Substitutions in a minibinder against a PTS EIIA domain protein

The target is a PTS EIIA type-4 domain-containing protein from an unclassified member of candidate division KSB1, and this sequence may be just one domain of it: MIGGIVVTHGPIASAAIEAAETILGETKNIHPVTTTNSSLKSVIQELEDIISRNNRDQGLIIMVSLKGGTCWNSAVSVARQHKNVEVVSGVNLPMIISFLTKRDVLPLGELAETIRNNGIRGIDRA

The starting design is an 85-residue minibinder: HPLVRRMRRTARRLQRLFDRSGHPDKALPYALYYIREDIDEAERLAAAIAASGGGRRSRHNAVVFRRLAANIERQLRRVERRLAQ

Co-folded model of the target and the binder:
């Protein structure tokens, strides 16, 4: 099972995962991380700990809220250390739902591109 | 493709059941929406497989199609169980 980490400033990650669970039912191997009041080094260590416990041979995707800060920088730094870790920014509920429904369907690289595209497709204007 | 048509009929039936029942679980319409998105993707994969002459890409798409269809059917069963609650 491809693992997931959602990294956000503030408590958005756990709230987003909870919302996805109410829509899809049970969720497994998807982990919230908040960067509020945390150093870059502390967040990197938390990501490495999650990866060491949850990154099997199928890989892991780090879905971050924002570029330009600790979320993005920690995720990119960690992904450089592992050949089977992907990073996608701009996480939203459509992206998380796509991840949870497609992670058993697609290999890691295709999954990362698919959830990026589905996150974008979930944004529209009436 | 017969499997795509069957899954789409099931999704429509469950949507009608939800609409008719007044079921309180407001998450069910979202679940059905994303199931329909996945059925559309399965349809595109089936068309791509039919249009190709075989080879590595066609074999890859066939694996993805079978896995996607299995996930769609699992999600449809989950929605049906939730509707029965």
């Amino acid at each position: 099972m491809i693992g997931g980490i959602v990294v956000t400033h503030g408590p958005i990650a756990s709230a987003a995962i909870e919302a996805a669970e109410t829509i899809l039912g049970e969720t497994k191997n998807i982990h919230p991380v908040t960067t509020t009041n945390s150093s870059l080094k502390s967040v990197i260590q938390e990501l490495e700990d999650i990866i060491s416990r949850n990154n099997r041979d199928q890989g892991l995707i780090i879905m971050v809220s924002l570029k330009g800060g600790t979320c993005w920088n920690s995720a990119v730094s960690v992904a450089r250390q592992h050949k089977n870790v992907e990073v996608v920014s701009g996480v939203n509920l459509p992206m998380i739902i796509s991840f949870l429904t497609k992670r058993d369907v697609l290999p890691l690289g295709e999954l990362a591109e698919t959830i990026r595209n589905n996150g974008i497709r979930g944004i529209d204007r009436a | 493709h017969p499997l795509v048509r069957r899954m789409r009929r099931t999704a429509r039936r469950l949507q009608r059941l939800f609409d008719r029942s007044g079921h309180p679980d407001k998450a069910l319409p979202y679940a059905l929406y994303y199931i329909r998105e996945d059925i559309d993707e399965a349809e595109r994969l089936a068309a791509a497989i039919a249009a190709s002459g075989g080879g590595r890409r066609s074999r890859h798409n066939a694996v993805v199609f079978r896995r996607l269809a299995a996930n769609i059917e699992r999600q449809l069963r989950r929605v049906e169980r939730r509707l029965a609650q």

The site is mostly helical and includes target residues Thr22 to Gly25, Ile97, Thr101, Lys102, Val105 to Pro107, Glu110 and Arg121. The binder meets it with helices 2 and 3. Every structure and binding outcome here is computed, not measured.

Substitutions are always in the binder. Each mutant is built on and compared with the reference, the best design so far, which is initially the starting design.

Problem. Is it correct to say that the D38G mutant outperforms the reference in binding the target?

Solution. Incorrect; predicted performance is on par, so the reference stays. Asp38 in helix 2 forms a salt bridge with target Lys102, which glycine cannot do. Binder Glu41 takes over that pairing, which may offset the loss. Binder Ala27 also gains contact with target Thr22, and binder Asn71 hydrogen-bonds to target Asp104.

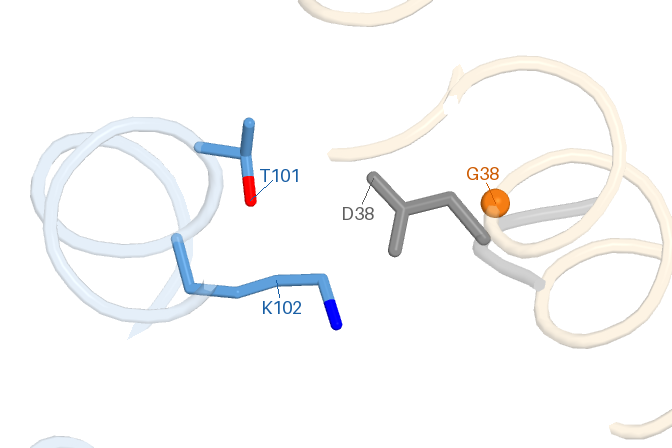
D38G near target Thr101 and Lys102, with the old side chain gray, the new one orange and target residues blue. Throughout, dashed lines are the polar contacts of just the one model drawn; the text goes by what most predictions agree on, which may be fewer bonds.

Problem. If the reference acquires R67Y, which direction would binding move?

Solution. Sharply downward, most likely, and the substitution is dropped. Arg67 in helix 3 lies against target Val105. A rigid ring may fit poorly where a flexible chain rests, but the mutant's placement on the target is too uncertain to establish a cause.

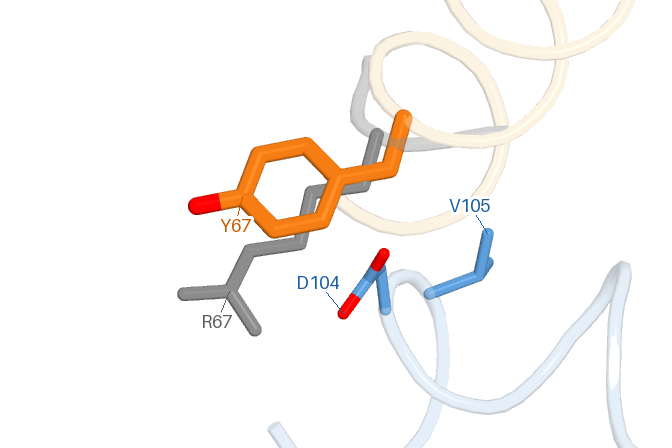
R67Y with target Asp104 and Val105.

Problem. Can E37Y be regarded as beneficial for engaging the target?

Solution. No, it is predicted to be detrimental and is not kept. Glu37 in helix 2 forms a salt bridge with target Arg121. Tyrosine still touches that arginine but offers no negative charge, which probably matters. Binder Leu68 also loses contact with target Lys102.

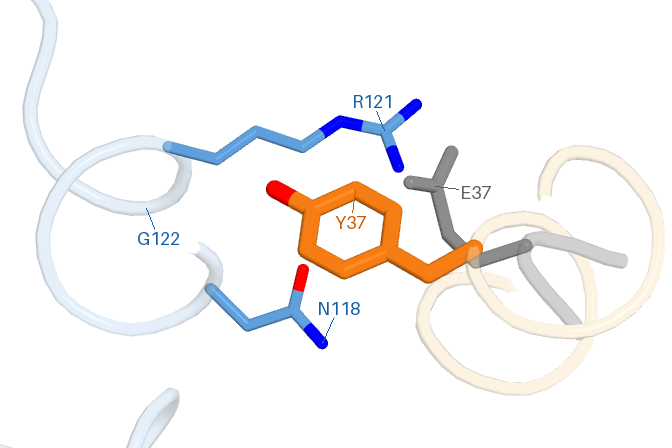
E37Y with target Asn118, Arg121 and Gly122.

Problem. Does the H1N+A27S mutant outperform the reference?

Solution. No; modelled performance is on par, and neither substitution is kept. Position 1, in a loop, has no lasting target contact with either residue. Ala27 in helix 2 grazes target Thr22 and Ile23, while serine rests against Thr22 and hydrogen-bonds to its backbone. The pair shows no net gain despite that bond.

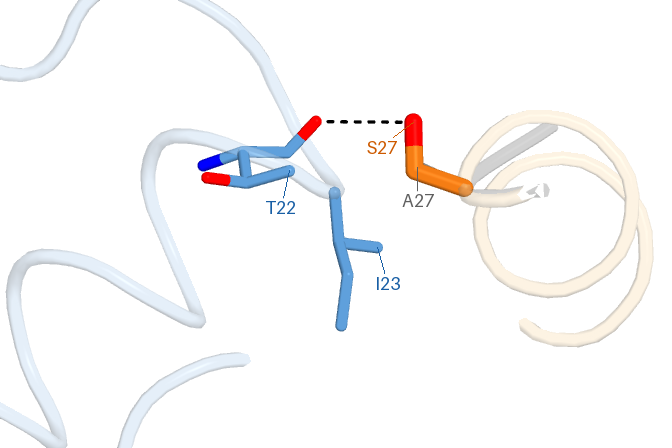
A27S with target Thr22 and Ile23.

Problem. Suppose the reference acquires N71M. Which way would binding move?

Solution. Upward, by prediction, and this mutant becomes the reference. Asn71 in helix 3 hydrogen-bonds to the backbone of target Thr101 and touches target Val105. Methionine replaces these with nonpolar contact against Thr101. Binder Arg78 now settles against target Leu24 and Gly25 and bonds to the target Ile23 backbone, while binder Arg82 releases the backbone of target Thr22 and Ile23. Either the new packing or this rearrangement could explain the gain.

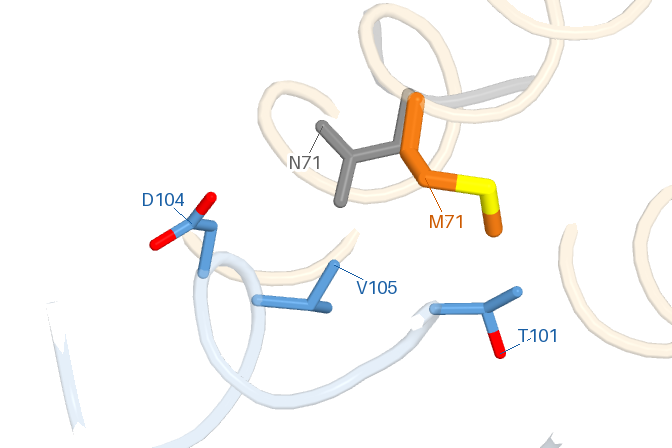
N71M with target Thr101, Asp104 and Val105.

Problem. Can R78L be regarded as beneficial?

Solution. No, it is computed to be detrimental and is set aside. Arg78 in helix 3 donates hydrogen bonds to the backbone of target Ile23 and Leu24. Leucine's side chain cannot, and it only brushes Leu24. Binder Arg82 regains its backbone bonds, apparently without making up the difference.

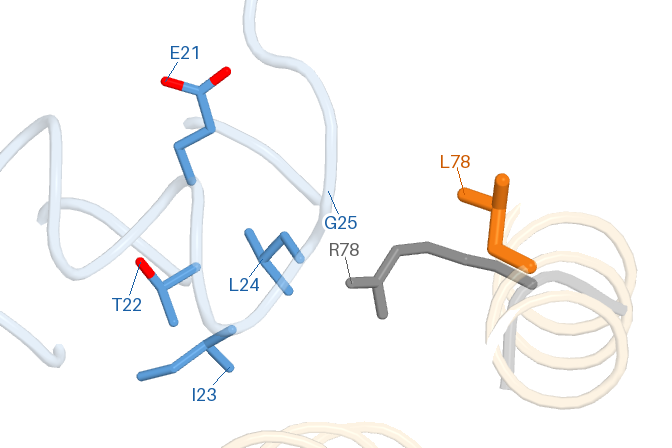
R78L with target residues Glu21 to Gly25.

Problem. Is it correct that the V64Y+R78A mutant outperforms the reference?

Solution. Incorrect; it is predicted to underperform by a wide margin and is discarded. Val64 in helix 3 touches target Leu106, and the larger tyrosine reaches target Val105 as well. Ala78 gives up the arginine's hold on target Ile23 to Gly25. That loss plausibly contributes, given R78L, but the two substitutions cannot be separated here.

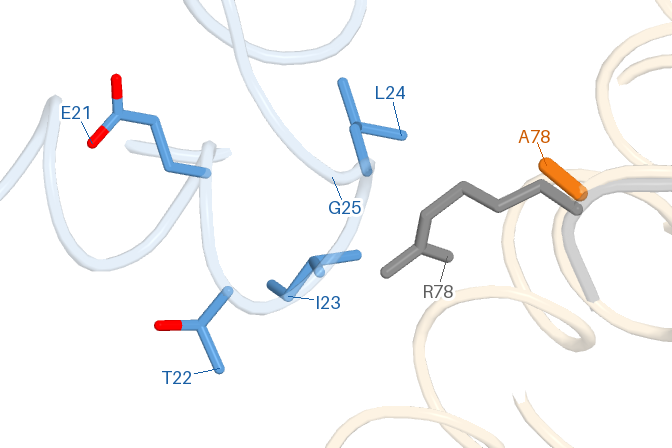
R78A with target residues Glu21 to Gly25.

Problem. If the reference acquires L68V, where would binding go?

Solution. Far downward, most likely, so leucine stays. Leu68 in helix 3 rests against target Lys102, whereas the shorter valine only skims target Val105. Binder Met71 picks up contact with Lys102, but binder Arg78 loses much of its grip on target Ile23 to Gly25. Leucine's reach seems important, and valine is also a poorer helix former.

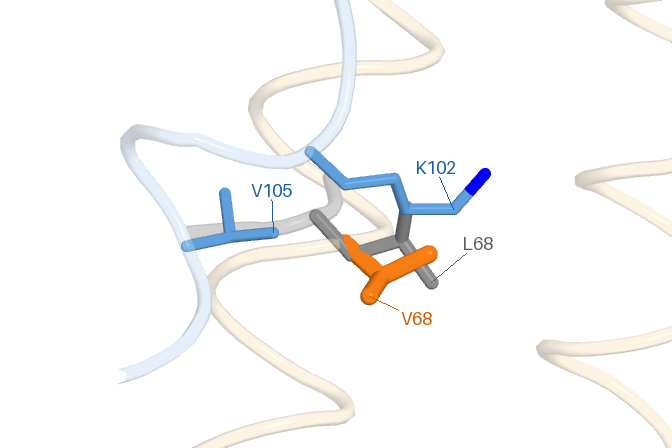
L68V with target Lys102 and Val105.

Problem. Is Y30F beneficial for engaging the target?

Solution. No, it is predicted to be inconsequential, and the reference is unchanged. Both rings at this helix 2 position lie against target Ile23, suggesting that the hydroxyl adds little. Elsewhere, binder Ala31 and Met71 gain contacts while binder Arg78 loses some.

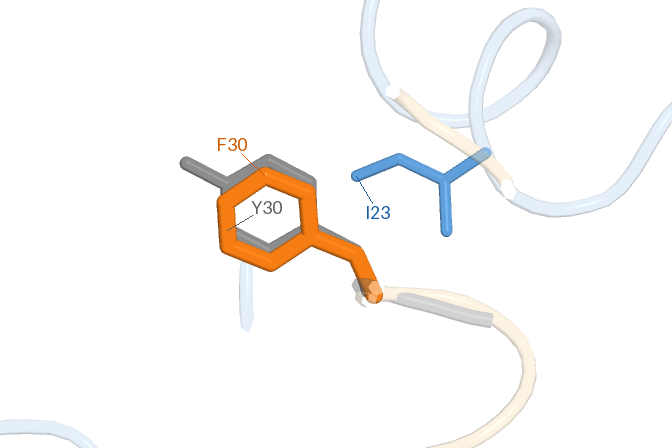
Y30F with target Ile23.

Problem. Does the V64Q mutant outperform the reference?

Solution. No; it underperforms in the model, so valine stays. Glutamine keeps the contact with target Leu106 and adds a hydrogen bond to target Glu110, so the contacts alone do not explain the decline. A small nonpolar side chain may simply suit the neighboring leucine better.

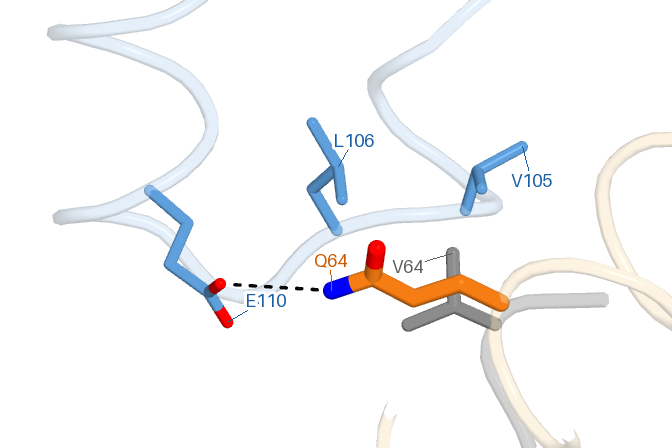
V64Q with target Val105, Leu106 and Glu110.

Problem. Should the reference acquire M71S+Q75R, which direction would binding move?

Solution. Upward, most likely, and both substitutions enter the new reference. In helix 3, Ser71 trades methionine's packing for a hydrogen bond to the backbone of target Thr101. Gln75 only grazes target Leu24, while Arg75 lies against Thr101. Binder Ala31 gains contact with target Ile23, and binder Arg82 bonds again to the backbone of target Thr22 and Ile23 as binder Arg78 loosens. Engaging Thr101 from successive helical turns may help, but neither substitution earns the credit alone.

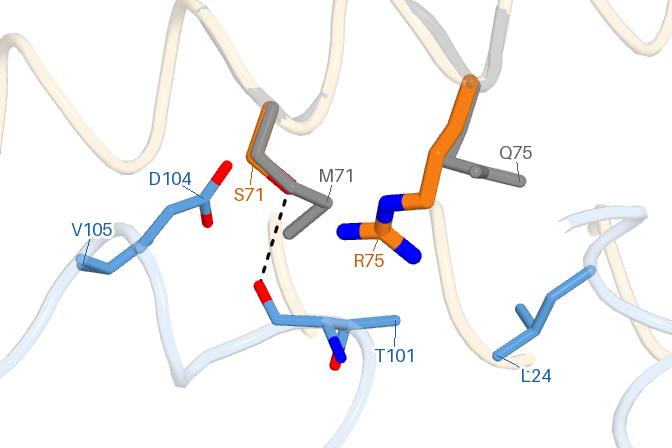
M71S+Q75R with target Leu24, Thr101, Asp104 and Val105.

Problem. Can Y34N+R78A be regarded as beneficial?

Solution. No, the pair is predicted to be strongly detrimental and is dropped. Tyr34 in helix 2 covers target Ile97, while the small, polar asparagine makes only glancing contact with target Leu24, Ile97 and Thr101. Ala78 forfeits the arginine's bond to the Leu24 backbone. Either loss, or both, could be responsible.

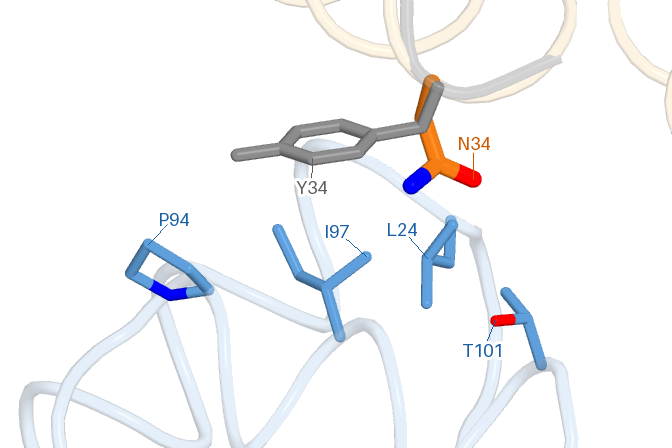
Y34N with target Leu24, Pro94, Ile97 and Thr101.

Problem. Is it correct that the E37D mutant outperforms the reference?

Solution. Correct; it is predicted to do so, and it becomes the reference. Aspartate preserves the salt bridge with target Arg121, and binder Leu68 gains contact with target Val105. The shorter side chain may hold the same charge pair with less flexibility or allow a slightly closer fit.

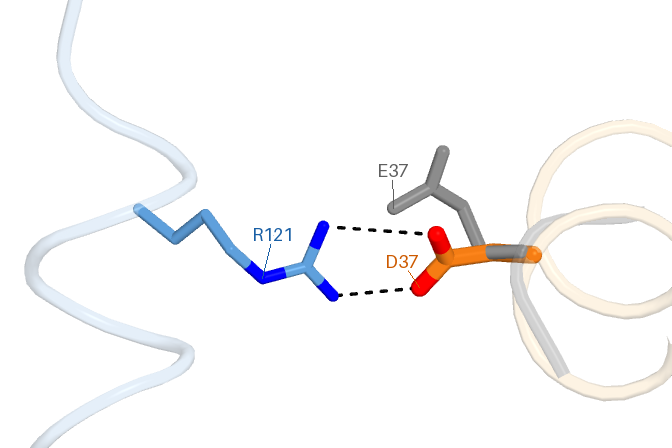
E37D with target Arg121.

Problem. If the reference acquires A31M, which way would binding move?

Solution. Steeply downward, by prediction, so alanine stays. Both residues touch target Ile23 from helix 2. With methionine, however, binder Ala27 loses target Thr22, and binder Arg82 loses its backbone bonds to Thr22 and Ile23. The extra bulk probably wedges this part of the interface apart.

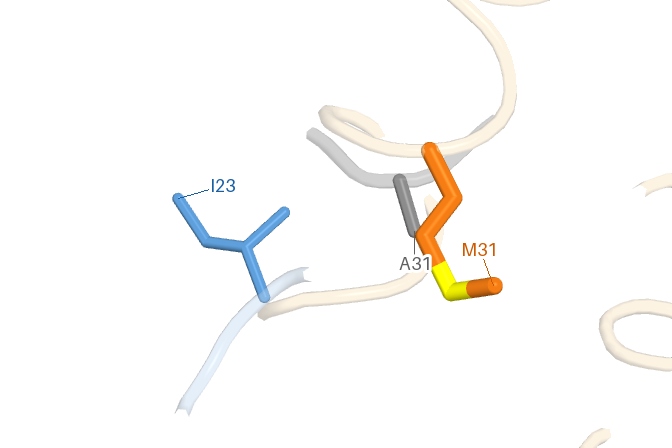
A31M with target Ile23.

Problem. Is L68Q+R75E beneficial for engaging the target?

Solution. No, it is computed to be highly detrimental and is not kept. Gln68 still touches target Val105 but exchanges leucine's packing against target Lys102 for a hydrogen bond. Glu75 reverses the charge, leaves target Thr101 and only brushes target Leu24. Lost packing at both positions is a plausible cause, though their shares are unknown.

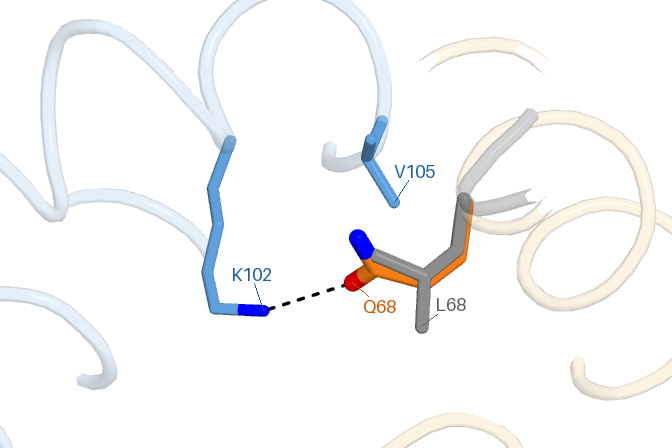
L68Q with target Lys102 and Val105.

Problem. Does the S71D mutant outperform the reference?

Solution. No; it is predicted to underperform badly, so serine stays. Ser71 hydrogen-bonds to the backbone of target Thr101, whereas aspartate makes only faint contact with Thr101 and target Val105. Asparagine, methionine and serine are all accommodated here, so the negative charge is the likely trouble: it cannot donate to a backbone carbonyl and sits near target Asp104.

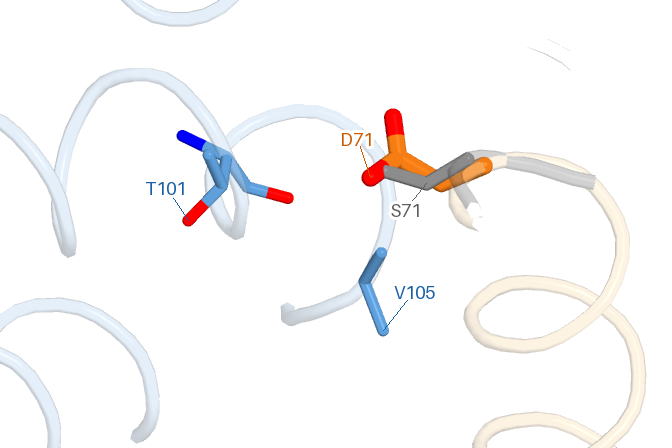
S71D with target Thr101 and Val105.

Problem. Suppose the reference acquires D37H. Where would binding go?

Solution. Downward, most likely, so aspartate stays. Histidine loses the salt bridge with target Arg121 and finds no lasting partner. Together with the tyrosine result, this suggests that the position needs a negative charge.

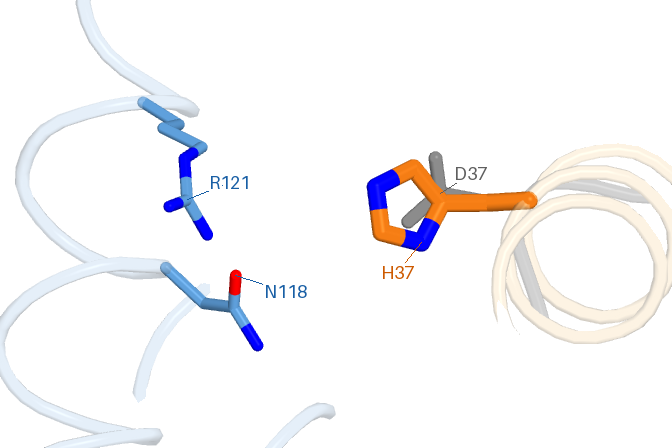
D37H with target Asn118 and Arg121.

Problem. Can R82I be regarded as beneficial?

Solution. No, it is predicted to be inconsequential, and the reference stands. Isoleucine, near the end of helix 3, gives up the arginine's bonds to the backbone of target Thr22 and Ile23. Binder Arg78 steps in, bonding to the Ile23 backbone and resting against target Leu24, which may compensate. Binder Leu68 also loses contact with target Val105.

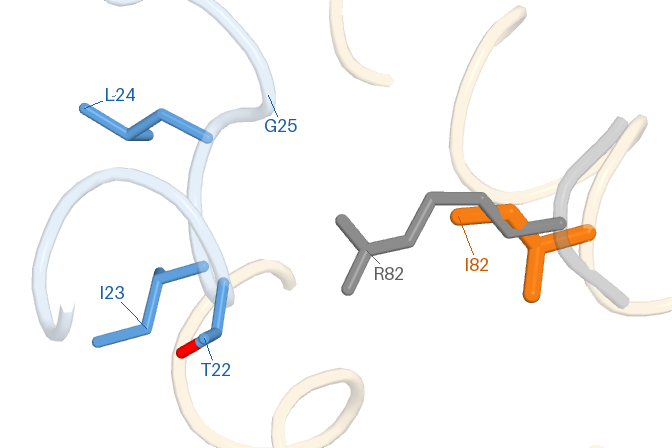
R82I with target Thr22, Ile23, Leu24 and Gly25.

The best design overall carries E37D+N71S+Q75R. It is predicted to bind far better than the start, with a confidently modelled interface. Its sequence is: HPLVRRMRRTARRLQRLFDRSGHPDKALPYALYYIRDDIDEAERLAAAIAASGGGRRSRHNAVVFRRLAASIERRLRRVERRLAQ

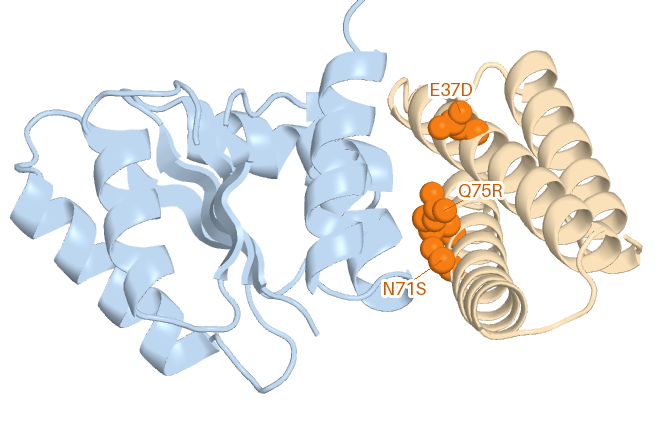
The final complex, with the target pale blue, the binder pale orange and side chains that differ from the start as orange spheres.

On binder helix 2, the predictions favor an acid at 37, preferably aspartate, facing target Arg121. Target Ile23 suits an aromatic ring at 30 and a small residue at 31. Tyr34 over target Ile97 is worth keeping, although it is changed only in a pair. Asp38 appears dispensable when binder Glu41 can reach target Lys102.

On binder helix 3, they favor Val64, Arg67 and Leu68 along target Leu106, Val105 and Lys102, and an uncharged residue at 71, best as serine combined with Arg75 at target Thr101. Arg78 appears more important than Arg82 for holding the target backbone around Ile23 and Leu24. His60 contacts target Pro107 and Glu110 but is untested.

The predictions disfavor bulk at 31, rings at 37, tyrosine at 67, a shortened side chain at 68, negative charge at 71 and loss of Arg78. An added hydrogen bond, as with glutamine at 64, does not by itself promise better predicted binding.